The target is the DUF2007 domain-containing protein from Bacillota.

Target sequence: MNYCENCYHLTNQERCPYCHSAALREVHDDDYCFLITQSAIWCEAIKETLEQHHIVYECIQEMGSGLSLKVGPYLENYHFYVPYHQYAQAQELMKRFEDSQ

Starting binder: SEIAEIIKKLEKVLAELEKNPEKAIEELEKVIAELKEMGEGKLYVKTFEKLIKMVKAGENVEEALKNIRSLIKWFIEILELNQ

The predicted pose of the binder on its target:
């Protein structure tokens, strides 16, 4: 399993299909991997779900450095990242979340 | 159990939400008050409160009601999973 050092996605390919970077390496258990992007409105619910299942995560707001546009909770995206050793569990929970929609 | 009763109340809110959203929101607020007393689902409660505020302000009401419905469905599944 390859880990993209540019966008933090997992892939079996030799070039990242999400950002097209060639900066791939073997993933390690402690590498923070991209899990899901969701709007600000869903951010708190995802946090509590991951915390209830003892999944460590990072949540980063998607914002341009020179421009802060606050256009509402449906347009403000957050990216979630989890350590590789918890990725499968976290992904299953997020799939359940998406399927419940 | 207390969680089973919360699930039943949430299912009733879900069933009423399309038919009578004002009444459904009033019942949801009662469930939220119960969750706060139990210390259960703190961040789900916070999300519900944000969505209810949008409905009451008349801001993106259709989208807010859709998201309330989705959040109730998700929260029920999580409550069932964690029992």
């Amino acid at each position: 399993m390859n880990y993209c050092e540019n966008c933090y996605h997992l892939t079996n390919q030799e070039r990242c299909p999400y950002c097209h970077s060639a900066a791939l390496r073997e993933v390690h258990d402690d590498d923070y991997c991209f899990l899901i992007t969701q709007s600000a409105i869903w951010c708190e619910a995802i946090k509590e779900t991951l915390e209830q299942h003892h999944i460590v995560y990072e949540c980063i707001q998607e914002m341009g450095s020179g421009l802060s546009l606050k256009v509402g909770p449906y347009l403000e995206n957050y990216h979630f990242y989890v350590p590789y050793h918890q990725y499968a569990q976290a992904q299953e929970l997020m799939k359940r979340f998406e399927d419940s929609q | 159990s207390e969680i089973a009763e919360i699930i039943k109340k949430l299912e009733k809110v879900l069933a009423e939400l399309e038919k009578n959203p004002e009444k459904a929101i009033e019942e949801l607020e009662k469930v939220i008050a119960e969750l706060k007393e139990m210390g259960e689902g703190k961040l789900y409660v916070k999300t519900f409160e944000k969505l209810i505020k949008m409905v009451k302000a008349g801001e993106n009401v259709e989208e807010a009601l859709k998201n309330i419905r989705s959040l109730i469905k998700w929260f029920i599944e999580i409550l069932e999973l964690n029992q």

The structures below, and every binding effect described, are computed predictions, not laboratory measurements.

## Design 1: I78V

The first parent is the starting binder itself. Its fourth helix carries Ile78, and the substitution trims this residue to valine, a slightly smaller side chain of the same greasy kind. The model does not place the starting binder on the target with any confidence, so what Ile78 touches is unknown.

Here's what I78V is predicted to do to this binder: it lowers affinity. The variant has no trustworthy placement either, so there are no contacts to explain the drop. Losing a little hydrophobic bulk is a possible reason, no more. The parent stays as it was.

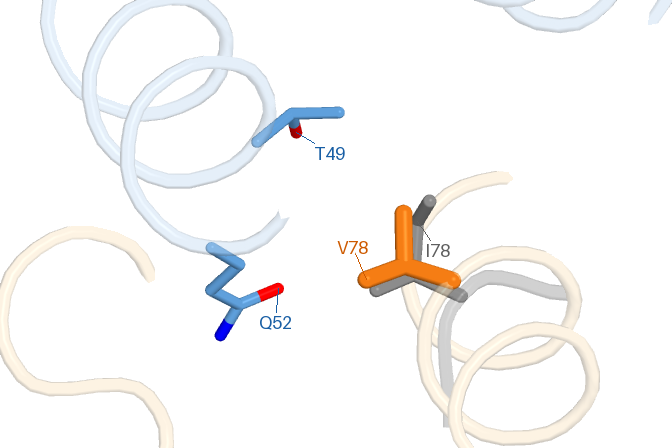
Close-up of I78V, with the old side chain in gray, the new one in orange, and the target's Thr49 and Gln52 in blue. The close-ups each come from a single predicted structure, whose polar contacts are dashed; some don't hold up in repeat predictions, and the text doesn't count them.

## Design 2: W74F + E77D

Two helix 4 residues change together. Trp74 becomes phenylalanine, a smaller aromatic, and Glu77 becomes aspartate, which keeps the negative charge on a shorter side chain. The parent is still the starting binder, so the contacts of both old residues remain unknown.

Taken together, W74F + E77D appears, in the prediction, to disfavor binding. The new pose is also too uncertain to read contacts from, and nothing here separates the two substitutions. Neither can be blamed alone, and the starting binder remains the parent.

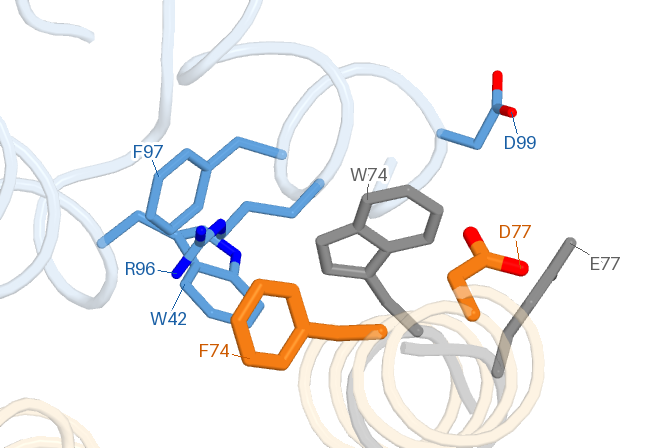
Close-up of W74F + E77D, with the old binder laid onto the new pose and the target's Trp42, Arg96, Phe97 and Asp99 shown.

## Design 3: K42P + E77S

Lys42 sits at the beginning of helix 3, and Glu77 lies in helix 4. The first becomes proline and the second serine, so one positive and one negative charge disappear. What either residue touched in the parent cannot be said with confidence.

Once K42P + E77S is introduced, the binder becomes, by prediction, a far tighter binder. The interface can now be read: Pro42 packs against the target's Glu48, and Ser77 hydrogen-bonds to the target's Arg96. Proline is generally well tolerated in the first turn of a helix, and serine is small and polar enough to sit close to an arginine, so both changes are plausible contributors. Because they arrived together, the credit stays shared. This design becomes the parent.

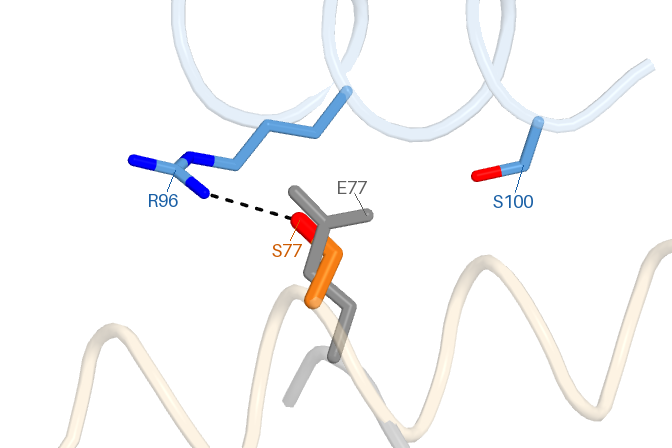
Close-up of the E77S part of the pair, with the target's Arg96 and Ser100 shown.

## Design 4: W74F

The Trp74 substitution returns, this time alone and in the new parent. Here Trp74 lies across a broad patch of the target, packing on Trp42, Ala45, Ile46, Thr49, Arg96 and Phe97, while its backbone hydrogen-bonds to Ser100.

Predicted interface score for W74F against the target: likely better than that of the parent. Phe74 keeps the packing on Thr49, Arg96 and Phe97 and the backbone hydrogen bond to Ser100, but gives up Trp42, Ala45 and Ile46. Fewer contacts with a better result suggests that the smaller aromatic ring fits this spot more comfortably than the bulky indole. The design is carried forward as the parent.

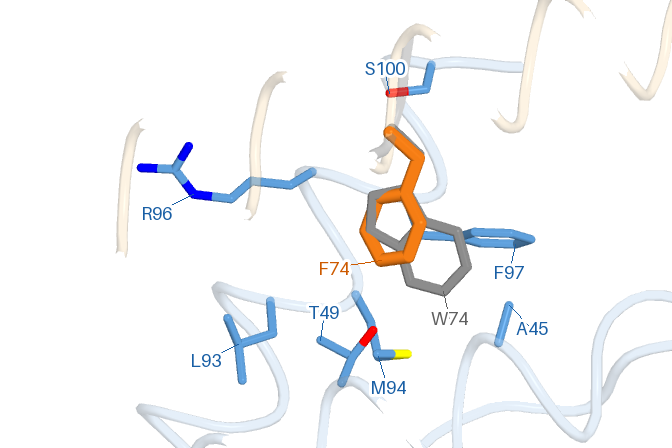
Close-up of W74F, with the target's Ala45, Thr49, Leu93, Met94, Arg96, Phe97 and Ser100 shown.

## Design 5: K46R

Lys46, in helix 3, packs on the target's Glu44 and forms a salt bridge with it. Arginine keeps the positive charge and offers a larger head group.

Note: K46R is expected to leave the complex with the target essentially unchanged. Arg46 makes the same packing contact and the same salt bridge. The likely reason is simple: one positive side chain has replaced another opposite a negative one. With nothing gained, the parent keeps Lys46.

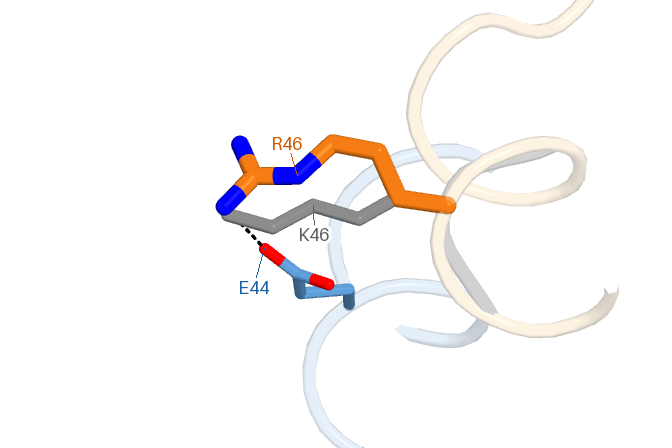
Close-up of K46R, with the target's Glu44 shown.

## Design 6: Y44M

Tyr44 sits in helix 3 facing the target. It packs on Ala45 and Glu48 and hydrogen-bonds to Thr49. Methionine is flexible and greasy, with neither an aromatic ring nor a hydroxyl.

The interaction between the target and the Y44M variant suffers badly in the prediction. Met44 still packs on Ala45, and its backbone hydrogen-bonds to Glu48, but the bond to Thr49 is gone. Elsewhere, the binder's Lys50 now packs on the target's Ile41, and Met54 and Glu63 pack on the target's Tyr74, while Pro42 loses its packing on Glu48. These new contacts do not make up the difference, perhaps because methionine cannot replace tyrosine's polar hydroxyl. The parent is unchanged.

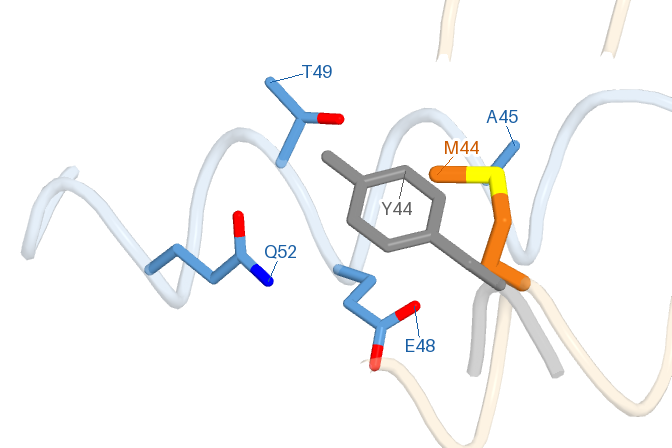
Close-up of Y44M, with the target's Ala45, Glu48, Thr49 and Gln52 shown.

## Design 7: Y44F + S77Q

Phenylalanine at position 44 keeps the ring of Tyr44 but drops its hydroxyl, the group that can bond to Thr49. At the same time, Ser77, which hydrogen-bonds to Arg96 through both its side chain and its backbone, becomes the longer, still polar glutamine.

Here's what Y44F + S77Q is predicted to do to this binder: it lowers affinity greatly. The model no longer finds a dependable placement, so no new contacts can be described. Losing the tyrosine hydroxyl and lengthening the side chain at 77 are both possible causes, and this pair cannot tell them apart. The parent stays in place.

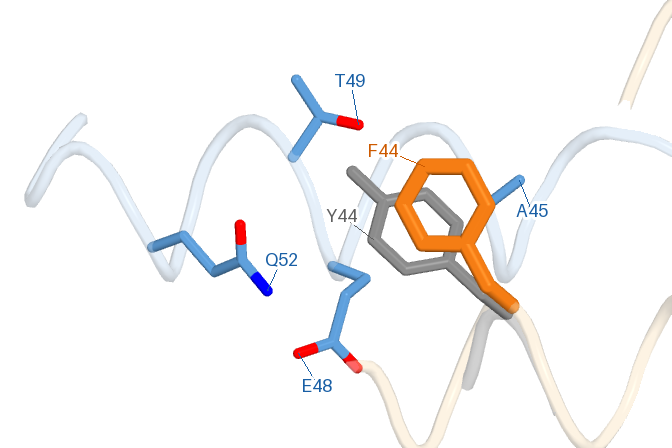
Close-up of the Y44F part of the pair, laid onto the earlier design's pose, with the target's Ala45, Glu48, Thr49 and Gln52 shown.

## Design 8: N67V

Asn67, in helix 4, packs on the target's Trp42. Valine is of similar size but has no polar amide.

Taken on its own, N67V appears, in the prediction, to disfavor binding strongly. Val67 has no reliable contacts to report, because the predicted complex itself loses definition. Swapping a polar side chain for a greasy one may be the trouble, though the contacts alone do not explain so large a fall. Asn67 stays in the parent.

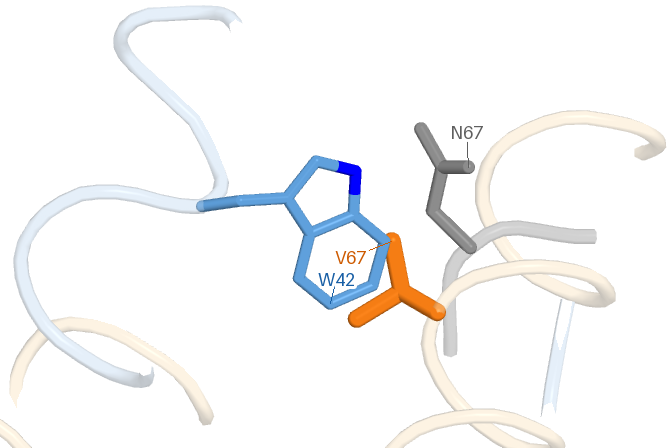
Close-up of N67V, laid onto the earlier design's pose, with the target's Trp42 shown.

## Design 9: N67R

The same asparagine, packed on the target's Trp42, is now replaced by arginine, which is polar but much longer and positively charged.

Once N67R is introduced, the binder becomes, by prediction, a much weaker binder. Again no confident arrangement on the target emerges. Polarity alone therefore does not seem to be enough at this position; the added length or charge of arginine may be unwelcome beside Trp42. The parent keeps Asn67.

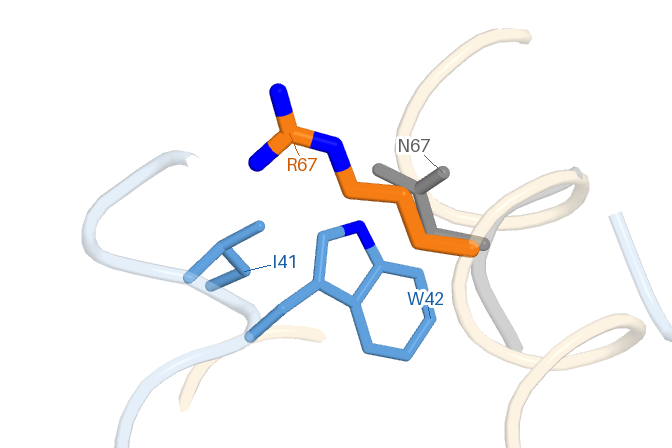
Close-up of N67R, laid onto the earlier design's pose, with the target's Ile41 and Trp42 shown.

## Design 10: Y44W

Attention returns to Tyr44, with its packing on Ala45 and Glu48 and its hydrogen bond to Thr49. Tryptophan is also aromatic and can also hydrogen-bond, but it is larger.

Predicted interface score for Y44W against the target: likely worse than that of the parent. Yet Trp44 appears well connected. It packs on Ala45, Glu48, Thr49 and Gln52, and its side chain hydrogen-bonds to Thr49 and to the backbone of Ala45. The binder's Met54 also gains packing on the target's Tyr74. The contact list does not explain the loss; the extra bulk may carry a cost that it does not show. Tyr44 is retained.

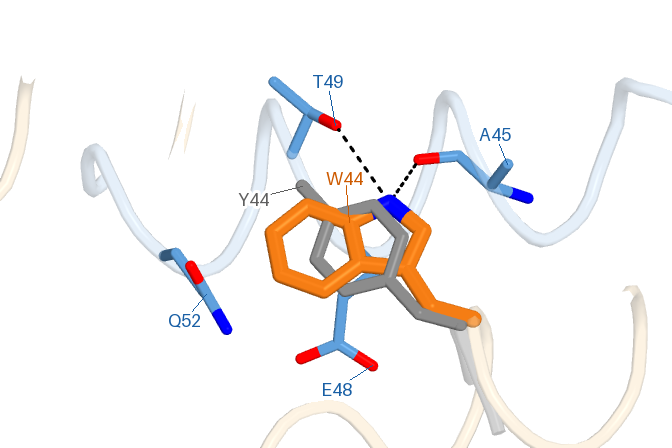
Close-up of Y44W, with the target's Ala45, Glu48, Thr49 and Gln52 shown.

## Design 11: G41Q + Y44R

Gly41 lies in the loop before helix 3 and only grazes the target's Glu48 and Gln52. It becomes glutamine, while Tyr44, with its packing and its bond to Thr49, becomes arginine.

Note: G41Q + Y44R is expected to weaken the complex with the target severely. No new contacts can be trusted in the resulting model. Arginine lacks tyrosine's aromatic ring, which may matter, but the glutamine is a second suspect and the two are not separated. The parent is unchanged.

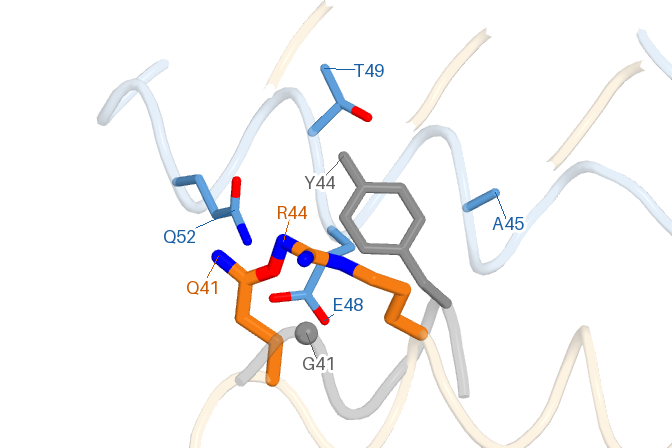
Close-up of G41Q + Y44R, laid onto the earlier design's pose, with the target's Ala45, Glu48, Thr49 and Gln52 shown.

## Design 12: Y44L

Leucine now replaces Tyr44 alone. It is hydrophobic, like much of the tyrosine ring, but it is not aromatic and cannot hydrogen-bond through its side chain to Thr49.

The interaction between the target and the Y44L variant suffers heavily, according to the prediction. The binder's placement becomes uncertain, leaving no contacts to compare. As with methionine, greasiness without a hydroxyl seems a poor substitute for tyrosine. The parent goes on with Tyr44.

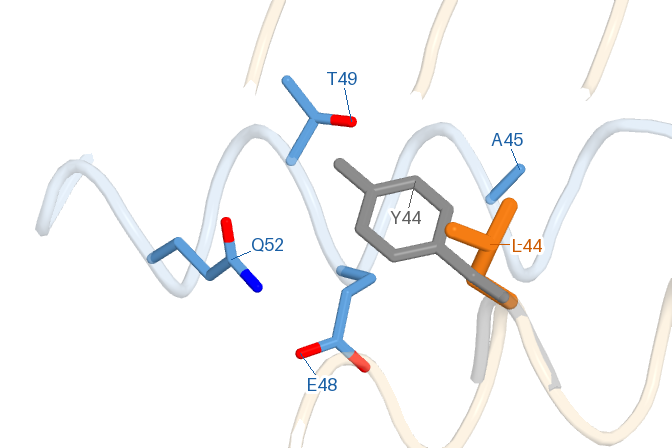
Close-up of Y44L, laid onto the earlier design's pose, with the target's Ala45, Glu48, Thr49 and Gln52 shown.

## Design 13: L43G

Leu43, near the start of helix 3, packs on the target's Glu44 and Glu48, and its backbone hydrogen-bonds to Glu48. Glycine removes the whole side chain.

Here's what L43G is predicted to do to this binder: it raises affinity. Gly43 keeps the backbone hydrogen bond to Glu48. Lys46 loses its packing and salt bridge with Glu44, and Lys50 loses its salt bridge with the same residue. The gain comes despite those losses, possibly because a greasy leucine was poorly matched to two charged glutamates. This design becomes the new parent.

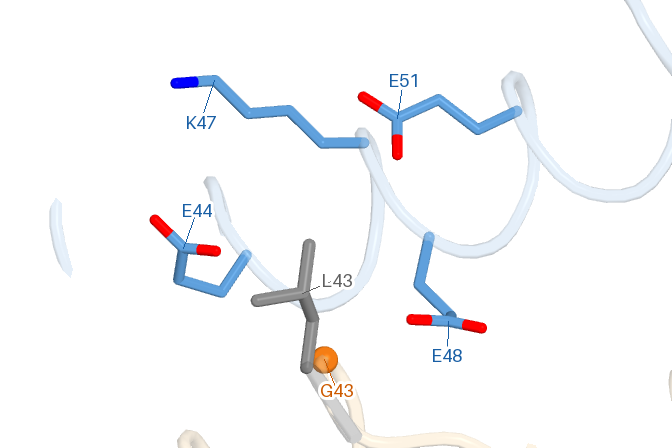
Close-up of L43G, with the target's Glu44, Lys47, Glu48 and Glu51 shown.

## Design 14: S77P

Ser77 hydrogen-bonds to the target's Arg96 through both side chain and backbone. Proline has no hydroxyl, and within a helix it tends to disturb the backbone.

Taken on its own, S77P appears, in the prediction, to disfavor binding strongly. The modelled complex is no longer well defined. Losing the polar group facing Arg96, along with strain in helix 4, would fit this result. Ser77 stays in the parent.

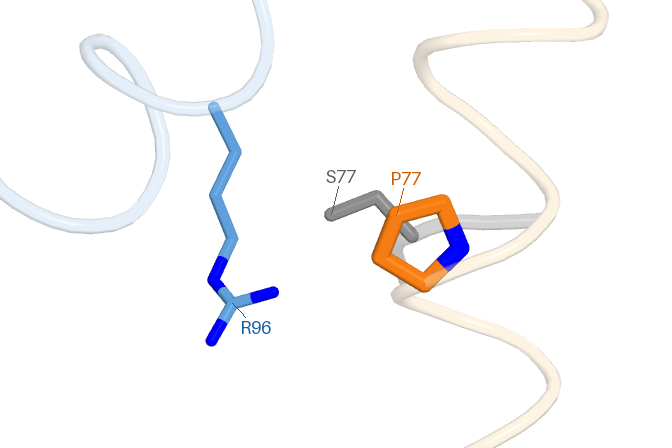
Close-up of S77P, laid onto the earlier design's pose, with the target's Arg96 shown.

## Design 15: K46R + K50R

In the current parent, Lys46 and Lys50 of helix 3 both reach only the edge of the target's Glu44. Both become arginine, keeping their positive charge.

Once K46R + K50R is introduced, the binder becomes, by prediction, neither a tighter nor a weaker binder. Arg46 packs on Glu44 and forms a salt bridge with it, and Arg50 forms another. These added charge pairs bring no predicted benefit, perhaps because they lie on an exposed edge where water competes for them. The parent keeps both lysines.

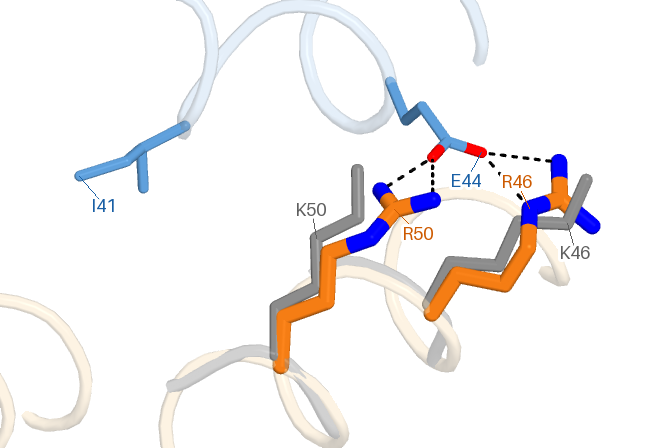
Close-up of K46R + K50R, with the target's Ile41 and Glu44 shown.

## Design 16: E40K + G43N

Glu40, in the loop before helix 3, brushes the target's Gln52. It becomes lysine, reversing its charge. Gly43, whose backbone hydrogen-bonds to Glu48, becomes asparagine, which puts a polar side chain back at that position.

Predicted interface score for E40K + G43N against the target: likely far worse than that of the parent. No confident pose survives from which to read contacts. A side chain at 43 may crowd the close approach to Glu48, but the charge reversal at 40 could equally be responsible. The parent stands.

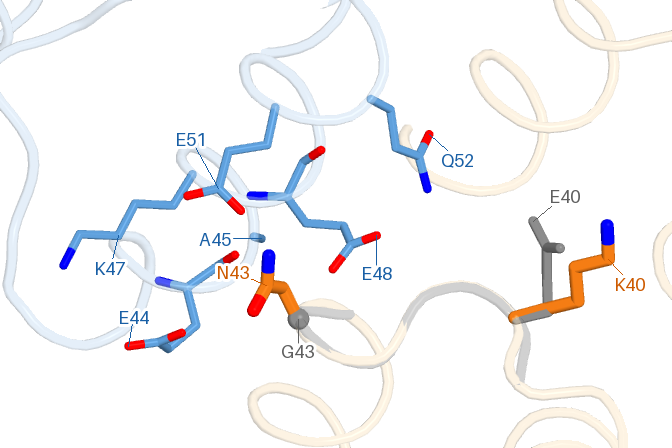
Close-up of E40K + G43N, laid onto the earlier design's pose, with the target's Glu44, Ala45, Lys47, Glu48, Glu51 and Gln52 shown.

## The best design

The overall best is the design reached with L43G, which also carries K42P, E77S and W74F. It is predicted to bind far better than the starting binder.

Final binder: SEIAEIIKKLEKVLAELEKNPEKAIEELEKVIAELKEMGEGPGYVKTFEKLIKMVKAGENVEEALKNIRSLIKFFISILELNQ

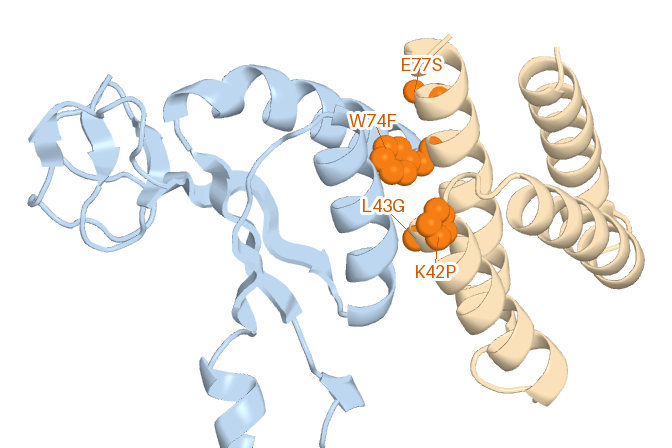
The whole final complex, with the target in pale blue, the binder in pale orange, and the side chains that differ from the start as orange spheres.

## What this target wants from a binder

The predictions favor two helices working together. Helix 3 lies along the target's Ala45, Glu48 and Thr49, and helix 4 reaches Trp42, Thr49 and the stretch from Arg96 to Gln101.

Position 44 most clearly favors tyrosine, an aromatic ring with a hydroxyl. Methionine and leucine do far worse there, and the larger tryptophan does worse despite its many contacts. Phenylalanine and arginine were tried only alongside other changes, so their failures are less certain evidence.

Near Glu48, the favored pattern is compact: glycine at 43, and probably proline at 42, although proline arrived together with E77S. At 67, beside Trp42, asparagine is favored over both greasy valine and long, charged arginine. At 74, phenylalanine is favored over tryptophan once the binder is confidently placed. At 77, a small polar serine suits Arg96, and proline should be avoided; glutamine is doubtful, having been tested only with Y44F.

Other contacts in the final model were never varied there, so they are features to preserve rather than proven needs. Thr47, Ser70 and Leu71 pack on Trp42, and Ser70 also hydrogen-bonds to the backbone of Ser100. Leu51 packs on Ile41, Ile78 on Thr49, and Leu81 on Arg96, while Asn82 hydrogen-bonds to Gln52 and His53.

Finally, extra contacts are not a goal in themselves. Salt bridges to Glu44 bring no predicted gain, and two of the improvements came with fewer contacts. The predictions favor side chains that fit over side chains that merely reach.